# Changes to a minibinder against a helix-turn-helix regulator

The target was a helix-turn-helix transcriptional regulator from Arcobacteraceae, or possibly one domain of it.

Target sequence: MTSTLNDKKETPKYMRATQLVKHLGIGKSTLYYYIKENKIPKGKKISERVVVFEVAEVEKALFGEELSNG

Starting minibinder: GIQNYYVDIRTYDRKTGKKLDELLIDHEVDSESDYRELINIIRMYIEHQERKLRNYRLRFRIIMDRGGREAIYTGNSANDIINQL

Here is the predicted structure of the unmutated complex.
């Protein structure tokens, strides 16, 4: 099980793209670049106009599943 | 205030009509800069599809919902789509 100290402070399980890129320290274009390269899973539609990303899956995809720090 | 743009980008094989890929974007627009960022993301994705799927004859369908107003754009290339946006 990997986590960061920040995860203990209410890191959301799901984030929309704007919040996700701030969390990851990247640009939104970089996010979608990674998505098209299959380096990050595509977001999931949860309602008519809302797409979210599962933060743990994104972090796993980018950094590997056994991260221990932040 | 801020408007949410929901964009559904679908890539089709023109020969078979089969959907080859789909990208969903949820993008907040509060300024012209935000809108241009969205357009650049759409362009980047379609250009990538053109390179990745270069052996196909492609058709793109963009369903864009802007504050409850839905528009559908169809084209065979990035330029076809972007010129409509």
């Amino acid at each position: 099980m990997t986590s960061t100290l920040n995860d203990k402070k209410e890191t959301p399980k799901y984030m929309r793209a704007t919040q996700l890129v701030k969390h990851l320290g990247i640009g939104k274009s970089t996010l979608y670049y990674y998505i098209k390269e299959n380096k990050i899973p595509k977001g999931k539609k949860i309602s008519e106009r809302v797409v979210v990303f599962e933060v743990a899956e994104v972090e796993k995809a980018l950094f590997g599943e056994e991260l221990s720090n932040g | 205030g801020i408007q949410n743009y929901y964009v559904d980008i679908r890539t089709y094989d023109r020969k078979t009509g089969k959907k080859l890929d789909e990208l969903l974007i949820d993008h907040e627009v509060d300024s012209e800069s935000d809108y241009r960022e969205l357009i650049n993301i759409i362009r980047m994705y379609i250009e990538h599809q053109e390179r990745k799927l270069r052996n196909y004859r492609l058709r793109f369908r963009i369903i864009m919902d802007r504050g409850g107003r839905e528009a559908i754009y169809t084209g065979n290339s990035a330029n076809d789509i972007i010129n409509q946006l």

All the structures and binding effects that follow were inferred by computation, not observed in experiments.

Step 1. The binder received H27Y in its second strand and I41D in its first helix, and the predicted effect was negative. Originally, H27 lay against the target's K28, and I41 against its K28, S29 and Y32. The variant could not be placed reliably on the target. Burying a charged aspartate may have been costly, but the two changes were not separated. The starting design stayed.

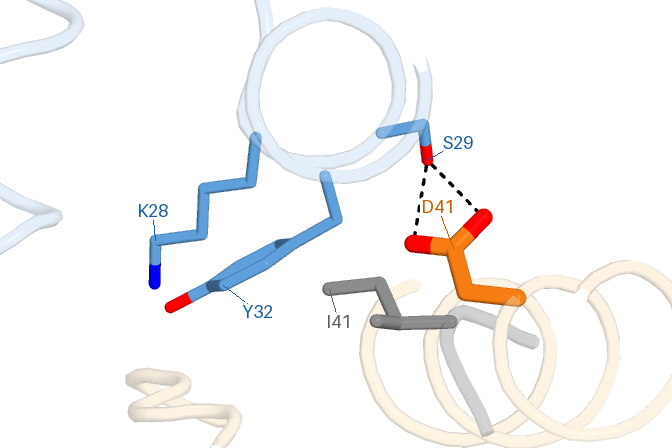
I41D is shown with target K28, S29 and Y32, with the old side chain in gray, the new one in orange and the target's residues in blue. Only one of the repeated predictions is pictured each time, with dashes for its possible hydrogen bonds; only those that persist from model to model count as bonds in the text.

Step 2. I81V, in the binder's second helix, scored above the starting design and was kept. Neither isoleucine nor the smaller valine touched the target consistently, so the contacts did not explain the gain.

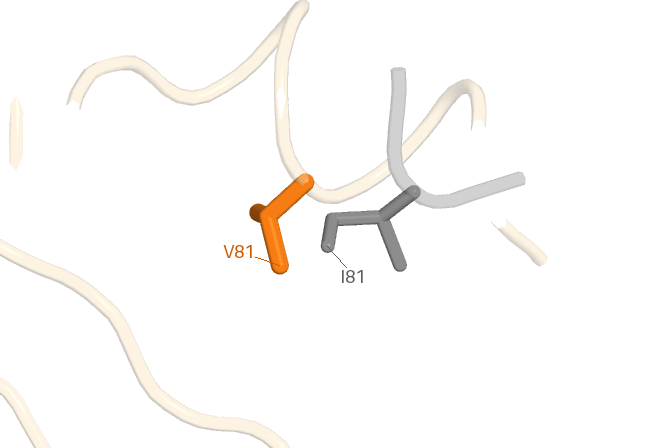
I81V is shown with no target residue near enough to draw.

Step 3. Y6N, in the binder's first strand, scored below the best design so far and was dropped. The tyrosine had rested on target K45, R49 and V51. Asparagine reached only R49, adding a hydrogen bond to its backbone, while binder D65 stopped packing against that arginine. The new bond apparently did not repay the lost packing.

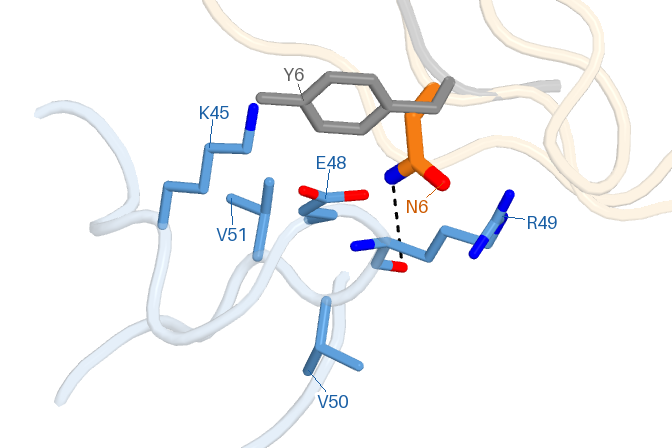
Y6N is shown beside target K45, E48, R49, V50 and V51.

Step 4. D21E and L23Y in the second strand, with H48W in the first helix, were predicted to be helpful. Binder E21 preserved the salt bridge to target K42. Where L23 had touched target Y32, the larger tyrosine met I35 and K42. Binder W48 still leaned on target K36, though without the histidine's hydrogen bond to its backbone. Elsewhere, binder D26 and Y45 gained hydrogen bonds to target Y32, and a close approach of like charges between binder R51 and target K36 gave way to one between binder R10 and target K45. The larger rings may have covered the surface better, but no change could be credited alone. All three were carried forward.

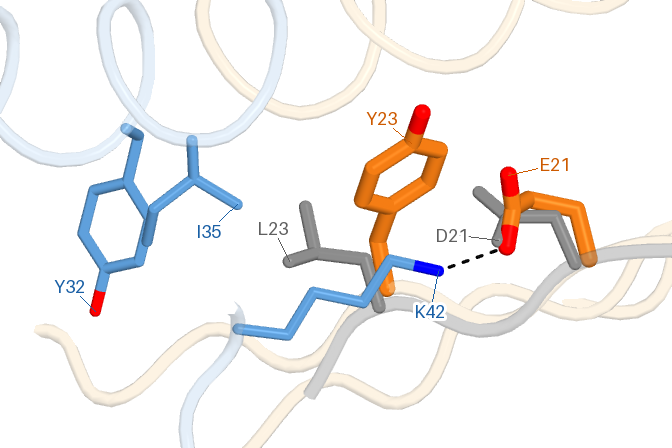
L23Y and D21E are shown with target Y32, I35 and K42.

Step 5. Y45M, in the first helix, was expected to reduce affinity sharply and was discarded. The tyrosine had packed against target Y32 and K36 and donated a hydrogen bond to the Y32 backbone. Methionine retained only the Y32 packing. Binder I41 gained contact with target K28, and binder W48 a hydrogen bond to the target's K36 backbone, yet a flexible chain seemed a poor substitute for the ring.

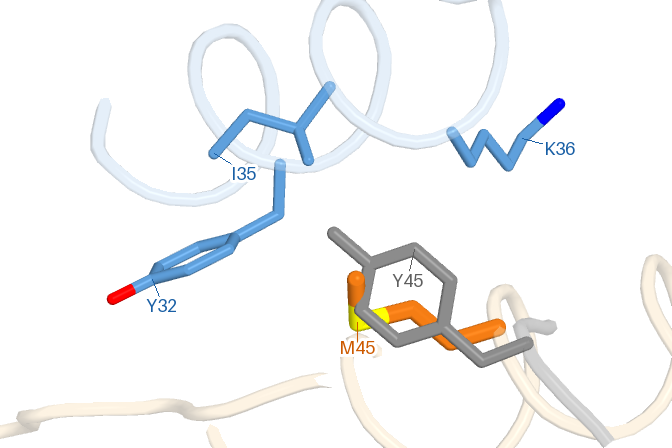
Y45M is shown with target Y32, I35 and K36.

Step 6. For E28H, in the second strand, the predicted effect was negative. The glutamate had sat against target T18, whereas histidine only grazed target K28. Losing that packing, or a negative charge near a lysine, could have accounted for the result. E28 remained.

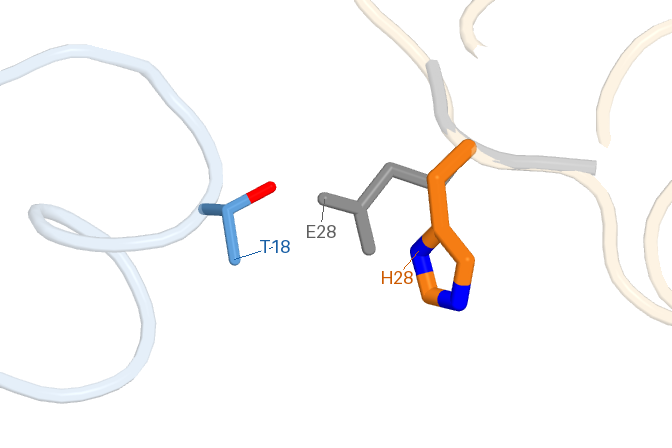
E28H is shown next to target T18.

Step 7. E37Q, in the first helix, scored far below the best design so far and was not kept. The glutamate had touched target S29 and formed a hydrogen bond with it; with glutamine, no dependable model of the complex emerged. Because the two side chains are so similar in shape, the result suggested a role for the charged carboxylate.

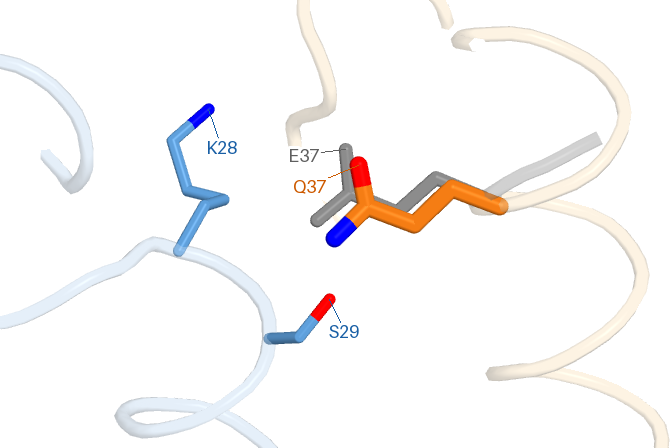
E37Q is shown near target K28 and S29, with the variant laid onto the earlier design's pose.

Step 8. E37A, at the same position, was predicted to be harmful. Alanine made no lasting contact with the target. Binder D26 also lost a backbone hydrogen bond to target K28, and binder R10 no longer lay near target K45. Both replacements pointed to the value of the glutamate, which stayed, although the contacts did not show why alanine cost less than glutamine.

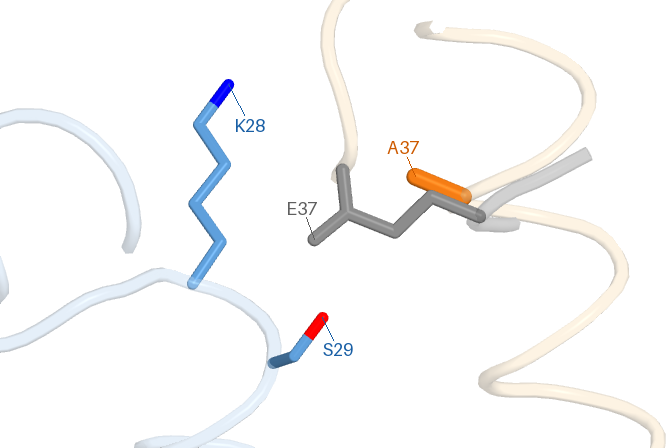
E37A is shown near target K28 and S29.

Step 9. Y45W and R51E in the first helix came with D65E in the third strand, and the predicted effect was strongly negative. Beforehand, binder Y45 had engaged target Y32 and K36, binder D65 had formed a salt bridge with target R49, and binder R51 had no consistent partner. Afterward, the binding arrangement was too uncertain to read. Tryptophan may have been too bulky, but any of the three could have contributed, and none was retained.

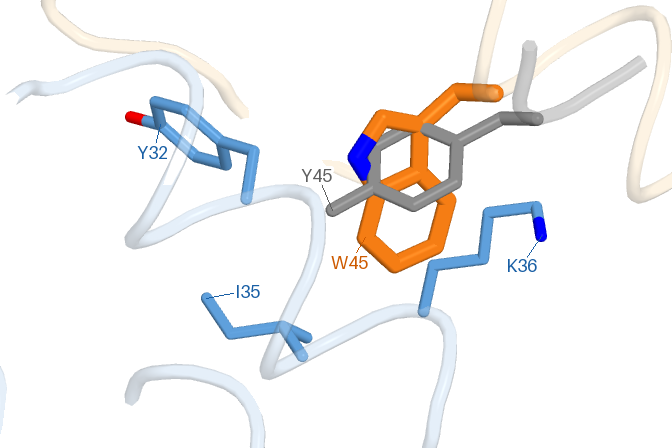
Y45W is shown with target Y32, I35 and K36.

Step 10. Y45F was expected to enhance affinity, and this variant became the best design so far. Removing the hydroxyl gave up the hydrogen bond to the target's Y32 backbone, but the ring kept its contacts with Y32 and K36 and added target I35. Read alongside the methionine result, this suggested that the site valued a flat, nonpolar ring more than the hydrogen bond. A partly buried hydroxyl has to shed water, and its bond does not always recover that cost.

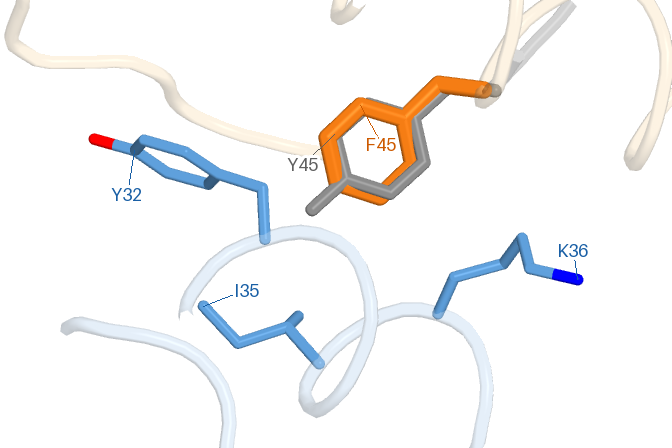
Y45F is shown with target Y32, I35 and K36.

Step 11. E21R in the second strand, with I41V and M44I in the first helix, was predicted to be very harmful. Binder E21 had paired with target K42, binder I41 had lain on target S29 and Y32, and binder M44 had spanned target Y32, Y33 and K36. The variant yielded no trustworthy placement. Reversing a charge opposite a lysine and reshaping two packing residues were both plausible causes. All three changes were set aside.

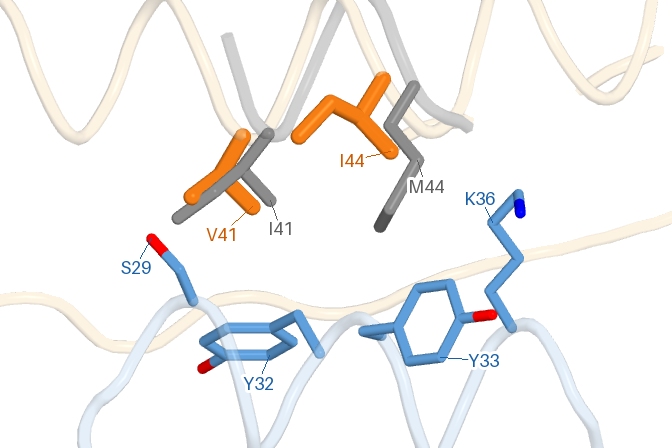
M44I and I41V are shown with target S29, Y32, Y33 and K36.

Step 12. H27F in the second strand and D65L in the third together scored above the best design so far, and both were adopted. Phenylalanine lay against target K28 as histidine had, and leucine stayed against target R49 while giving up the salt bridge. Binder E28 gained a backbone hydrogen bond to K28 as binder D26 lost one, and binder D34 formed a salt bridge with the same lysine. Binder Y6 exchanged a hydrogen bond to the R49 backbone for contact with target V51. Lysine and arginine have long hydrocarbon stems, which may have suited the nonpolar replacements, though neither change was tested alone.

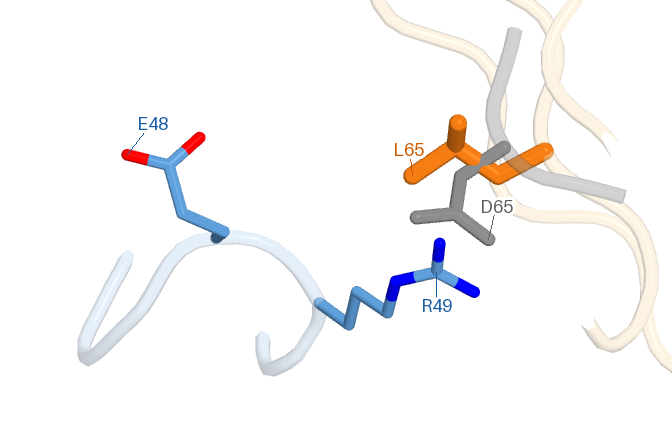
D65L is shown beside target E48 and R49.

Step 13. Y6L, with the reversions W48H and L65D, was predicted to be harmless, scoring about level with the best design so far, which stayed in place. Binder L6 touched target R49 but not V51, binder H48 maintained contact with target K36, and binder D65 restored the salt bridge to R49. Salt bridges from binder D8 and D34 to target K45 and K28, respectively, disappeared, as did a backbone hydrogen bond from binder G67 to R49. Either these positions were tolerant, or gains and losses cancelled.

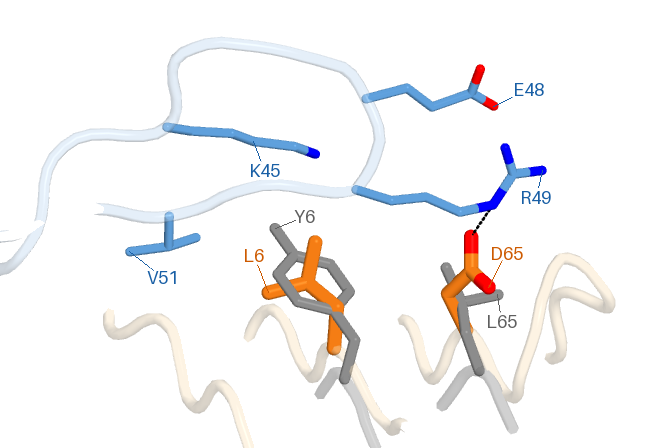
Y6L and L65D are shown with target K45, E48, R49 and V51.

Step 14. E22P and L24A in the second strand, plus F45L in the first helix, were expected to reduce affinity greatly and were rejected. Proline preserved the backbone hydrogen bond to target K42. However, binder L24 had packed against target K45 and V51, while alanine merely brushed Y32 and V51. Binder L45 only skimmed target Y32 and K36. Binder Y6 gained a hydrogen bond to target K45, binder D26 traded its bond to Y32 for contacts with V51, and binder D34 lost its salt bridge. Thinner packing at positions 24 and 45 seemed the likeliest cause, without either being isolated.

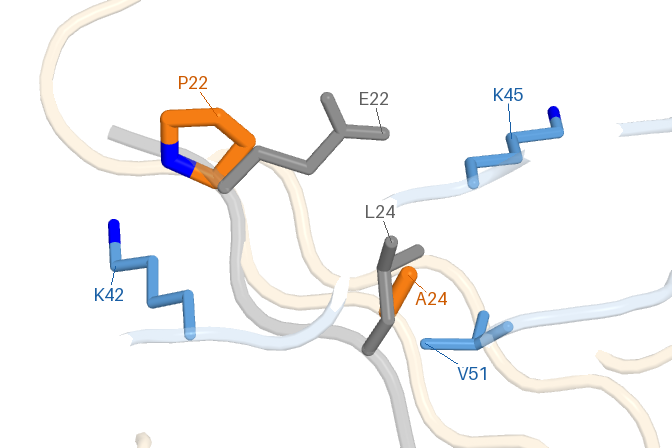
L24A and E22P are shown with target K42, K45 and V51.

Step 15. With E28T and F45I, the binder scored far below the best design so far, and neither change was kept. Threonine held the backbone hydrogen bond to target K28 but lost contact with T18. Isoleucine made none of the ring's contacts with target Y32, I35 and K36. Binder Y23 now reached K36, but the salt bridges from binder D8 and D34 were gone. Earlier steps had shown both positions to be sensitive, so both may have contributed.

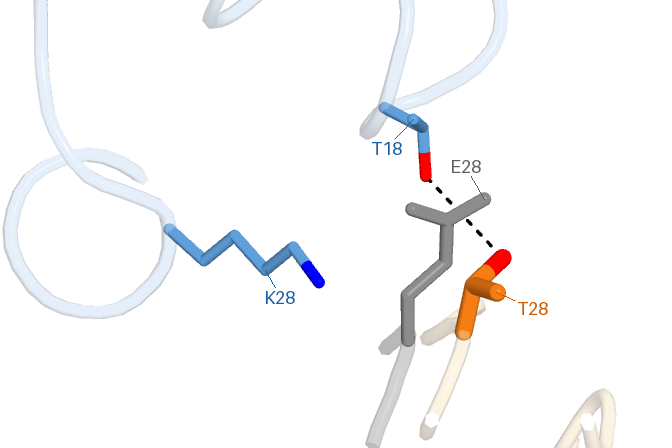
E28T is shown with target T18 and K28.

Step 16. For I41M with F45I, both in the first helix, the predicted effect was strongly negative. Between them, the original residues had covered target S29, Y32, I35 and K36; the variant could not be positioned with confidence. This fitted a need for the ring at position 45, although methionine's share was unknown. The pair was dropped.

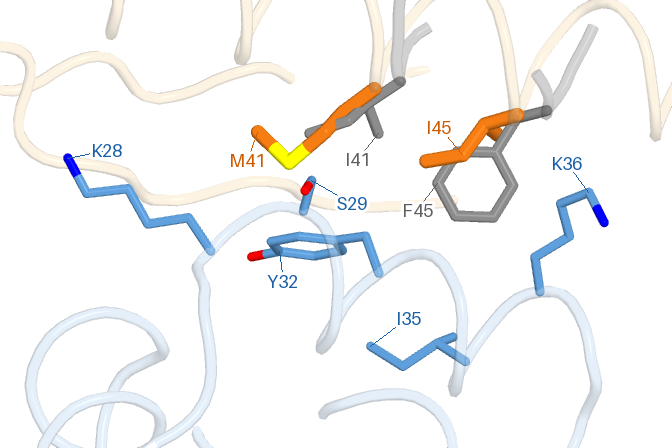
I41M and F45I are shown with target K28, S29, Y32, I35 and K36.

The best design overall came from step 12 and carried D21E, L23Y, H27F, Y45F, H48W, D65L and I81V. It scored far above the starting design, and its interface was predicted with confidence.

Final sequence: GIQNYYVDIRTYDRKTGKKLEEYLIDFEVDSESDYRELINIIRMFIEWQERKLRNYRLRFRIIMLRGGREAIYTGNSANDVINQL

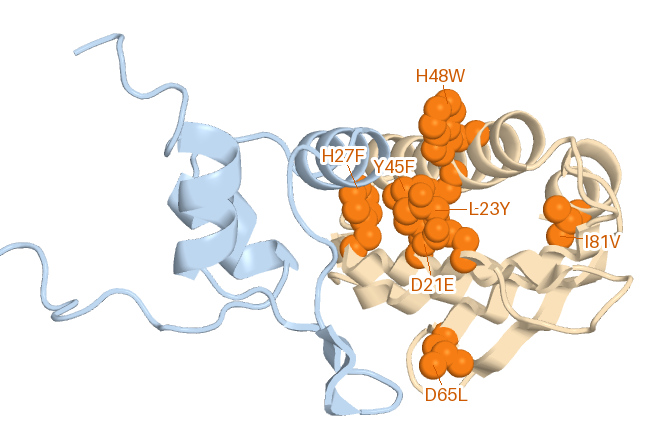
The whole final complex is shown with the target in pale blue, the binder in pale orange and the side chains that differ from the start as orange spheres.

The predictions favored nonpolar and aromatic cover over the target helix bearing Y32, Y33, I35 and K36, supplied by binder Y23, I25, I41, M44, F45 and W48. The clearest preference was at position 45, where phenylalanine scored above tyrosine and methionine far below it. Binder Y6, L24 and L65 covered a second patch at target K45, R49 and V51, and binder F27 lay on target K28. Positions 6, 48 and 65 accepted alternatives, at least in combination.

Around that packing, the predictions favored acidic side chains facing a basic target. Binder D8, E21, D26 and D34 paired with target K45, K42, R16 and K28, respectively. Single changes supported glutamate at binder positions 28 and 37, even though E37 was not among the final model's contacts. The predictions argued against replacing either glutamate, against asparagine at position 6, and against giving up the six-membered ring at 45. Less certainly, because these changes came in groups, they also disfavored a positive charge at 21, a small side chain at 24, and departures from isoleucine at 41 or methionine at 44.